Designing a minibinder against a GCN5-related N-acetyltransferase

Our starting design is a 67-residue minibinder with a helix and three strands, set against a GCN5-related N-acetyltransferase from the Rhizobium/Agrobacterium group. Every structure and binding effect here comes from prediction, not measurement.

The target sequence: MERQFDGFLTCCPNPSDTEGSGIRDRVQRGRTSLRYFLGDDLRRSRFFANSVNDDRIIAIKSGDEMIGYAAFYLRGKGPLSPAFPAFLSEYGLLKGFGNFLLFKATEPRVNASTLYIYNINVDAKQRGKGAGSALIDAISDLAAMNGCTSVKLQVAAHNRAMILYLKKGFVVTGAMKMRWLKRFFPFECLVDMELRLEPAKVVAVSVVVETVPEAA

The starting binder: MTLEEAEKEALEEMDRLLDELGREKIKRAEVTIYVLPSGYVAFRFRFRFKENGKIYVKDIFLDKKLN

Folding the sequences together gives this model.
Amino acid sequence: MERQFDGFLTCCPNPSDTEGSGIRDRVQRGRTSLRYFLGDDLRRSRFFANSVNDDRIIAIKSGDEMIGYAAFYLRGKGPLSPAFPAFLSEYGLLKGFGNFLLFKATEPRVNASTLYIYNINVDAKQRGKGAGSALIDAISDLAAMNGCTSVKLQVAAHNRAMILYLKKGFVVTGAMKMRWLKRFFPFECLVDMELRLEPAKVVAVSVVVETVPEAA
Amino acid sequence: MTLEEAEKEALEEMDRLLDELGREKIKRAEVTIYVLPSGYVAFRFRFRFKENGKIYVKDIFLDKKLN
Repeated sequence: MERQFDGFLTCCPNPSDTEGSGIRDRVQRGRTSLRYFLGDDLRRSRFFANSVNDDRIIAIKSGDEMIGYAAFYLRGKGPLSPAFPAFLSEYGLLKGFGNFLLFKATEPRVNASTLYIYNINVDAKQRGKGAGSALIDAISDLAAMNGCTSVKLQVAAHNRAMILYLKKGFVVTGAMKMRWLKRFFPFECLVDMELRLEPAKVVAVSVVVETVPEAA
Repeated sequence: MTLEEAEKEALEEMDRLLDELGREKIKRAEVTIYVLPSGYVAFRFRFRFKENGKIYVKDIFLDKKLN
């Protein structure tokens, strides 16, 4: 995917596009909530280094500079997919097993017709200039092309990004307070939001078949 | 853009992709033109290979809307 929008370029990164840009390093950290059982940013980055799924990341650039990204789940595949043995190798048998179960328990559970936004991040100096809106538009269009009927996300109730999501047409579908898990999660209240999608409309189909070789 | 212009661009892009993939390897090529919820146009190409019958899918998102 590649689209110009108000001076921004949204694209799906590949290893050569993201190498040296810092975007893969940011994705490798995972969600902030993972720090409470998987370790600090450096440890998580090393742990996830070989588990990044580039086809689950949309990058946004200003000129040649990568200024943000969105990472998502689609049809059961997310941006990070560490295998069970990796957990045992990094954290040991007992803690590794427990961390694996916690990681699986914190994964979003959405049906096949829903795209789930895992992370969306724009560099601080670029915020307020429409990059977040462009990322949401790009990911919503990607979802529609993949037959999705909705886009879902979670956001902390006091996060300013909620204003942007409401403007884009997301509605609140639920809220969860995580008080009994405070030591594992920095948020006391997470808000579930959903954007209902219009289907992508087919307006034309063209077929070119091979020329049948003439019998000799 | 108009539908006619979109169809022309889709077929031009199909020609480029066929050259890139190797025309002799392709049994069937199909392009579907979409209007996305944003109003923008997108193409979905499906190429069926002769050797194994596998289908290669490529999506292209345009920065143009359908009029």

The binder's first strand pairs through its backbone with the target's valine-rich strand, K201 to V209. Beside it, the binder's sheet covers a target helix, with Y34, L36, A42, R44, D59 and F61 gathered around the target's M145. Mutations always refer to the binder, and each variant is compared with the working design, the best so far.

Would the binder be expected to bind better or worse after Y34F and V35L? Neither, it should be similar. F34 keeps the tyrosine's contacts with the target's M145, A200 and V202, suggesting that the hydroxyl adds little. L35 retains the backbone hydrogen bond to K201 but no longer rests against V203. We keep the starting design.

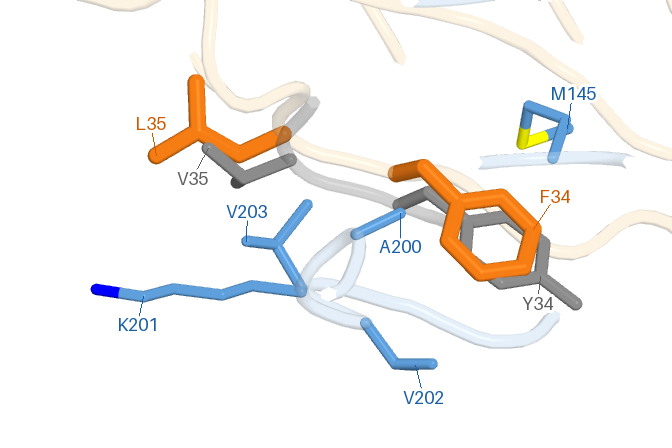
Y34F and V35L beside target M145 and A200 to V203, with old side chains gray, new ones orange and target residues blue. Throughout, dashed lines are the polar contacts of just the one model drawn; a bond that most other predictions lack is treated as absent in the text.

Do R44Y and K50R compromise predicted binding? Yes, severely, and no reliable pose emerges. R44, on the second strand, lay against the target's M145 and hydrogen-bonded to its backbone, a reach that a rigid tyrosine may not reproduce. Loop residue K50 only grazed E210, so R44Y is the likelier cause.

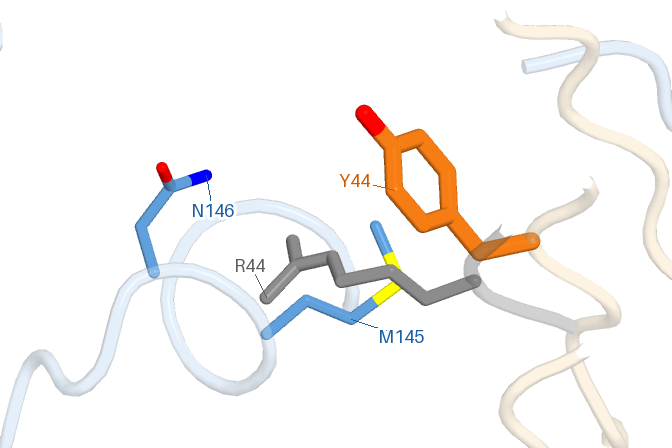
R44Y near target M145 and N146.

Is E30D with R44H predicted to be beneficial, detrimental or neutral? Strongly detrimental, with no dependable pose. Both side chains get shorter: aspartate offers less carbon to the target's V205 and V207, and histidine may fall short of the M145 backbone. Either could be responsible.

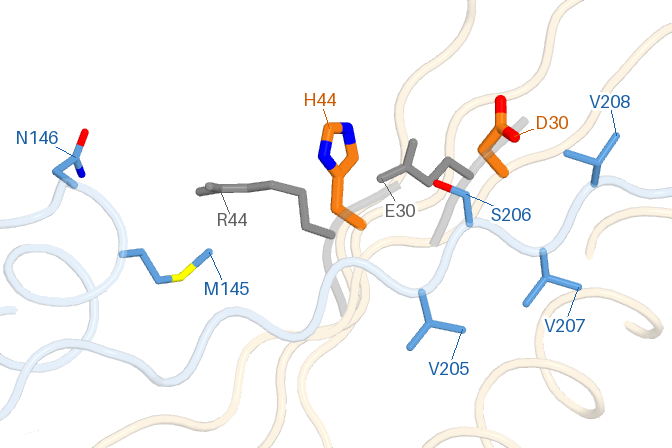
E30D and R44H with target M145, N146 and V205 to V208.

Should binding be better or worse after L36K and F61V? Much worse, apparently, and the binder cannot be placed with confidence. L36 covered the target's D141 and M145, while F61, on the third strand, also reached M1 and L142. Adding a charge and removing a ring together plausibly strips this patch of its nonpolar cover.

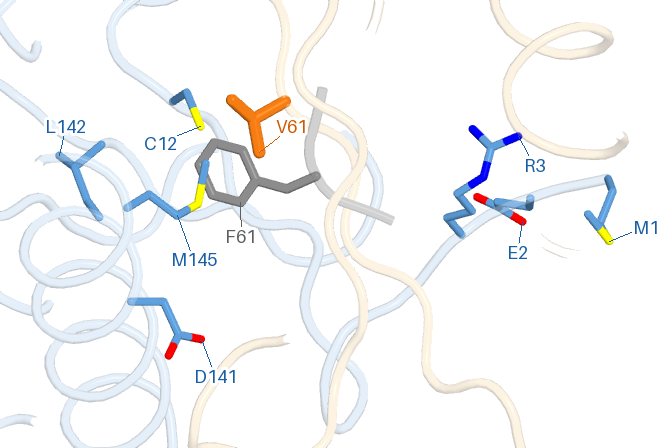
F61V near target M1, D141, L142 and M145.

Do I33V and D59Q hurt modelled binding? Yes, they do. Q59 still touches the target's M145, but the first strand slips along its partner: residue 33 bonds to V205 instead of V203 and A204, and V31 bonds to V207. The binder's helix loses its contacts with A204 and V208. We cannot tell which mutation drives the slip.

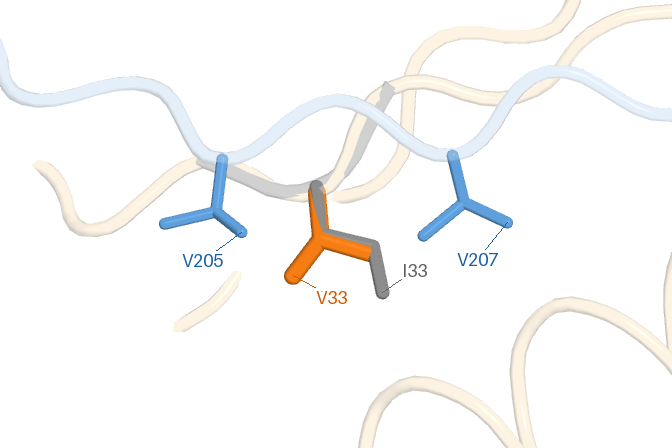
I33V with target V205 and V207, the old binder laid onto the new pose.

Is the computed effect of Y34N beneficial, detrimental or neutral? Neutral. The small polar asparagine keeps the target's M145 but gives up A200 and V202, and the binder's L3 leaves V203. The ring seems dispensable, though the working design stays as it is.

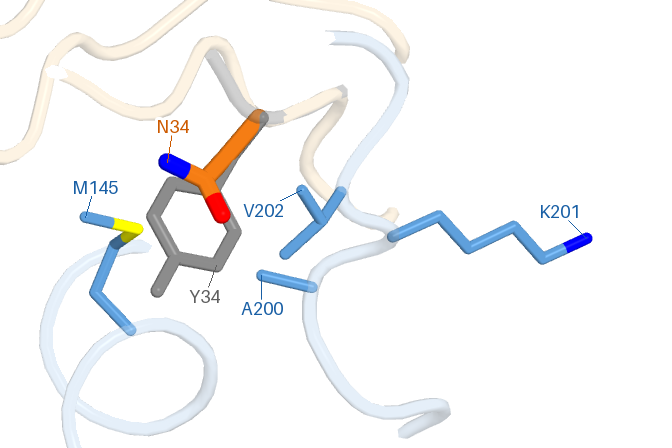
Y34N beside target M145 and A200 to V202.

Would we predict better or worse binding after R28Y and D63Y? Far worse, with no trustworthy pose. R28 leaned on the target's V207 from the first strand, and loop residue D63 brushed R3 and Q4. Bulky rings may fit poorly at these edges, but those modest contacts leave the size of the loss unexplained.

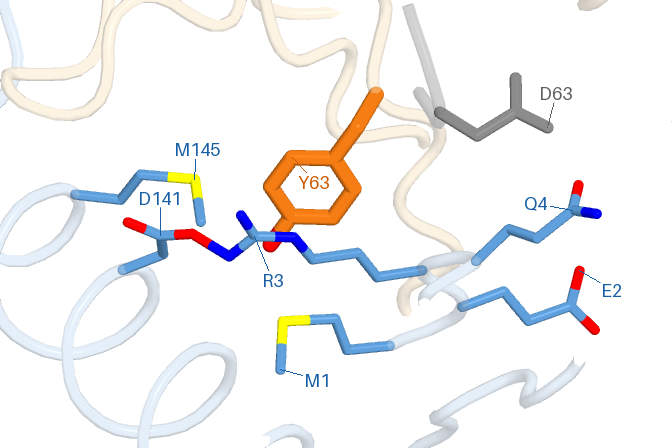
D63Y near target M1 to Q4, D141 and M145.

Are A29W and K50R expected to compromise binding? Yes, badly, and the pose becomes uncertain. A29 made a backbone hydrogen bond with the target's V208, and tryptophan could crowd that pairing. Yet K50R, near E210, has now appeared in two poor variants, so we cannot clear it.

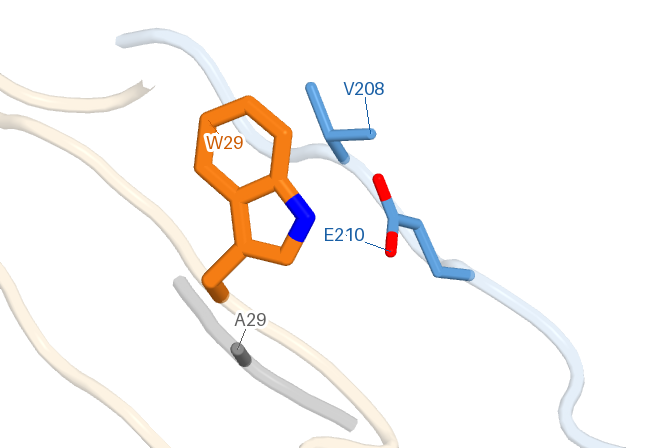
A29W beside target V208 and E210.

Does the prediction make I33V with S38N beneficial, detrimental or neutral? Beneficial, and this becomes the working design. V33, well suited to a strand, stays against the target's V203 and A204, though its backbone bonds only to V203. N38 preserves the loop's hydrogen bond to D141. The binder's R44 switches its bond from M145 to N146, F61 gains a backbone bond to R3, and K27 loses its bond to E210. Evidently I33V need not make the strand slip, but neither mutation earns the credit alone.

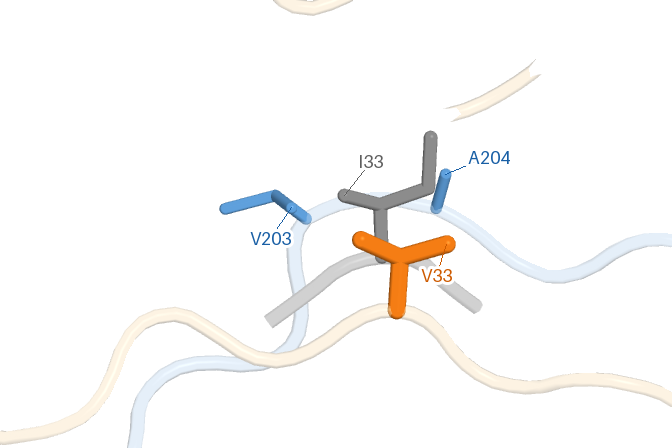
I33V against target V203 and A204.

Is binding predicted to be better or worse after R44N? Much worse. Asparagine loses the hydrogen bond to the target's N146 and hardly reaches M145, while the binder's N38 lets go of D141. This mutation stands alone, so it supports our suspicion that position 44 needs arginine's long reach to the target helix.

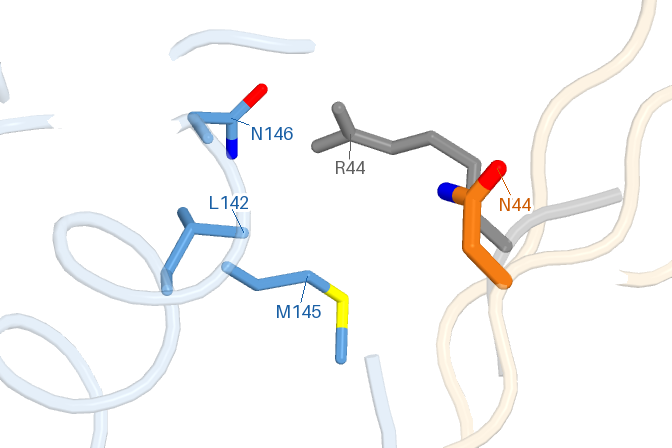
R44N near target L142, M145 and N146.

Do E7W and V57L set predicted binding back? Yes, a long way, leaving no convincing pose. E7, on the binder's helix, sat against the target's A204, where tryptophan may be too large. V57, on the third strand, scarcely met N14, though its part cannot be separated out.

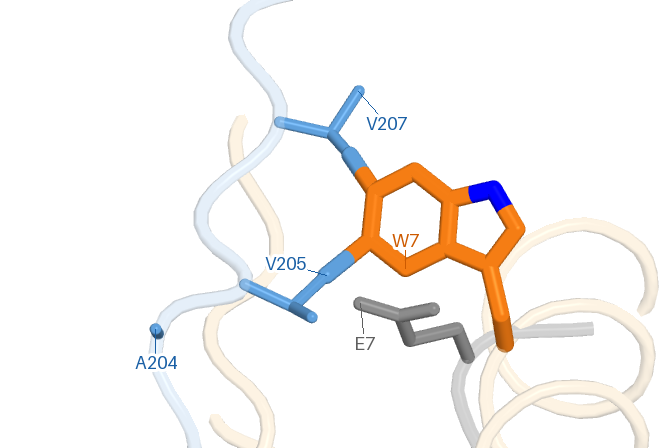
E7W near target A204, V205 and V207.

Should E30V with F61R be beneficial, detrimental or neutral? Beneficial, by prediction, and we carry both forward. V30 settles against the target's V207, which glutamate by now only skimmed. R61 trades the ring's nonpolar contacts for a salt bridge with D141, despite lying near the positive R3. The backbones of the binder's D59 and R61 now bond to E2, and K58 forms a salt bridge with it. Better matching at both sites probably helps, in unknown shares.

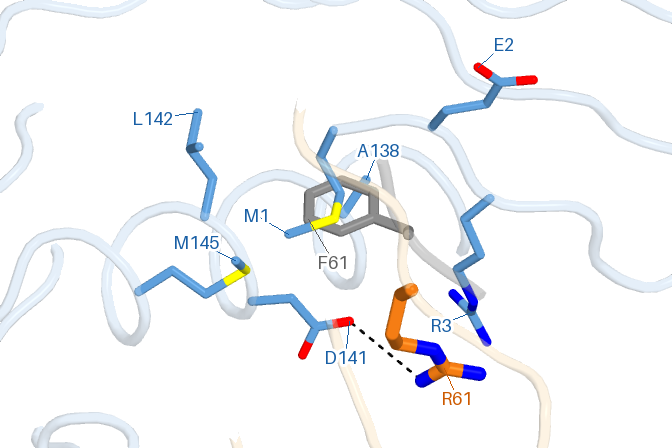
F61R among target M1 to R3, A138, D141, L142 and M145.

Would the modelled binding be better or worse after K58M and D63E? Worse. Uncharged methionine cannot keep the salt bridge to the target's E2 and only brushes C11. E63 gains contact with Q4, but the binder's D59 loses M1 and E2, and N38 loses D141. The missing charge is a plausible cause.

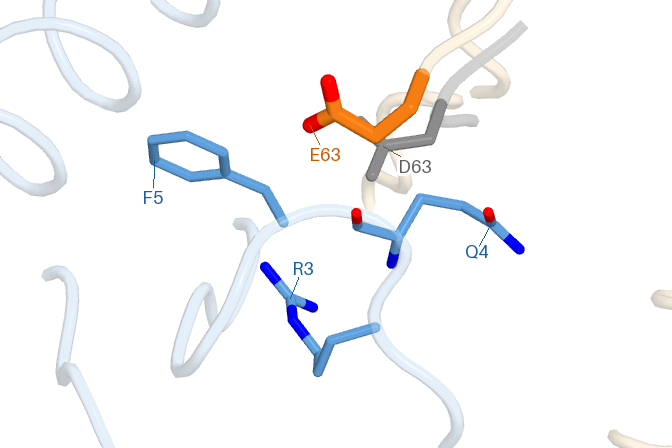
D63E beside target R3, Q4 and F5.

Do P37D and L66F weaken predicted binding? Yes, greatly. The loop proline touched the target's A144 and E198, whereas aspartate keeps only E198, a like charge. Its neighbours suffer too, with L36 leaving M145 and N38 losing its bond to D141. F66 picks up V203, which apparently cannot make up for the disturbed loop.

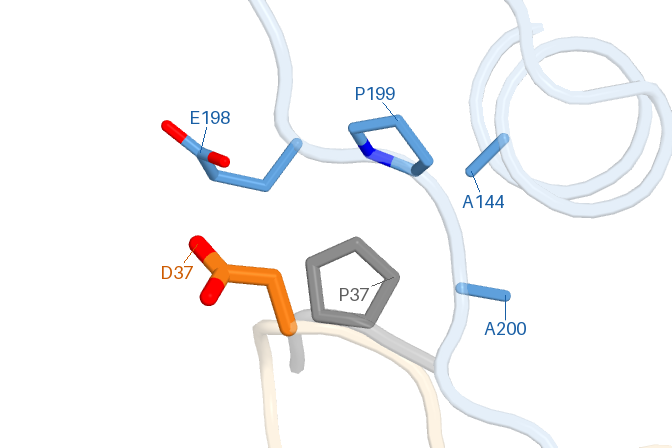
P37D near target A144 and E198 to A200.

Is D59F computed to be beneficial, detrimental or neutral? Heavily detrimental. The ring finds nonpolar partners in the target's C12, L142 and M145, but the backbone bond to E2 disappears. So do the links from the binder's N38 to D141, R44 to N146 and K58 to E2. The extra bulk seems to cost more in polar contacts than it repays.

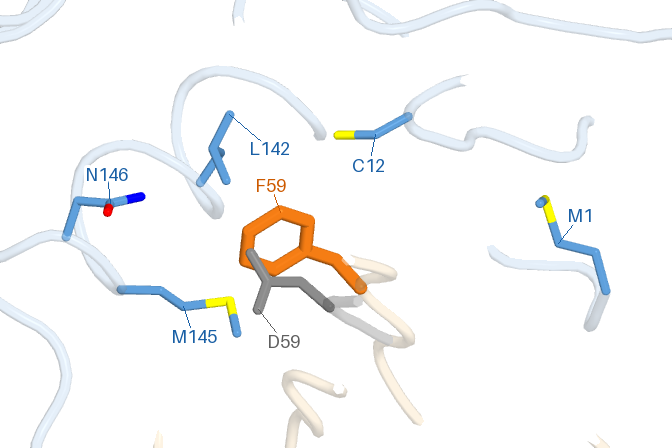
D59F among target M1, C12, L142, M145 and N146.

Would the current working design be expected to bind better or worse after Y34N? Better, and we keep it. N34 touches the target's M145 and V202, giving up only A200. The binder's T32 gains V205, R61 gains M1, and D63 forms a salt bridge with R3, while D59 leaves M145. The same mutation was neutral earlier, so perhaps a smaller side chain helps only once the third strand is anchored at E2.

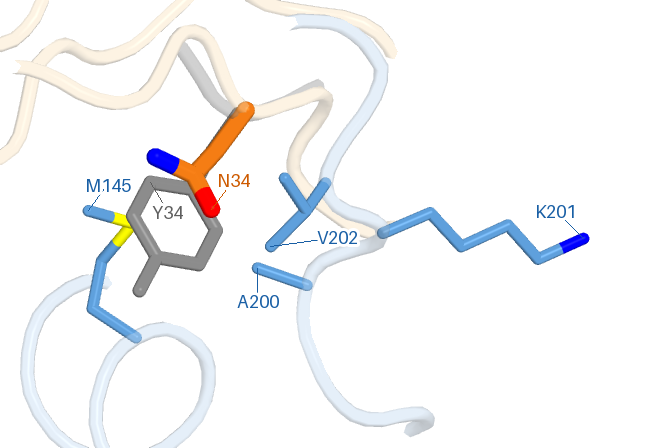
Y34N with target M145 and A200 to V202.

Do L11I and L18F compromise computed binding? No, they roughly match the working design, which we retain. Both lie on the binder's helix. I11 only skims the target's S206, and F18 makes fuller contact with V208 without evident benefit.

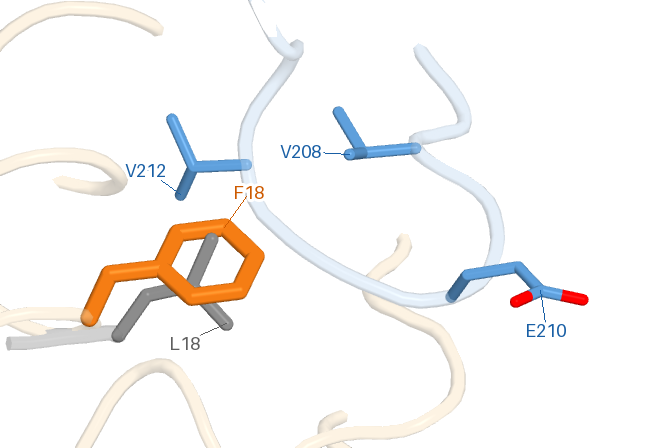
L18F near target V208, E210 and V212.

The best design overall therefore carries E30V, I33V, Y34N, S38N and F61R. It has a confidently modelled interface and is predicted to bind far better than the start.

Its sequence: MTLEEAEKEALEEMDRLLDELGREKIKRAVVTVNVLPNGYVAFRFRFRFKENGKIYVKDIRLDKKLN

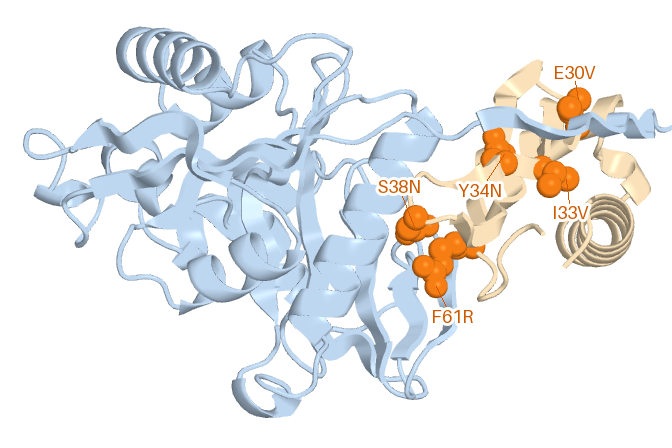
The final complex, with the target pale blue, the binder pale orange and side chains that differ from the start as orange spheres.

What does this target want? The predictions favor a binder strand, positions 29 to 35, paired in register with the target's K201 to V208, with compact side chains such as V30 and V33 against its nonpolar surface. At the target helix, they favor L36 and P37 for nonpolar cover, a hydrogen-bonding residue at 38 for D141, and a long arginine at 44 for M145 and N146. Asparagine can improve on tyrosine at 34, depending on its surroundings. On the third strand and the loop after it, they favor matched charges, with K58 for the target's E2, R61 for D141 and D63 for R3, while D59 pairs with the E2 backbone.

The predictions argue against shortening R44 or putting a bulky ring at 59. More tentatively, since these came in pairs, they discourage large aromatics at 7, 28, 29 and 63, new charges at 36 and 37, and losing the charge at 58.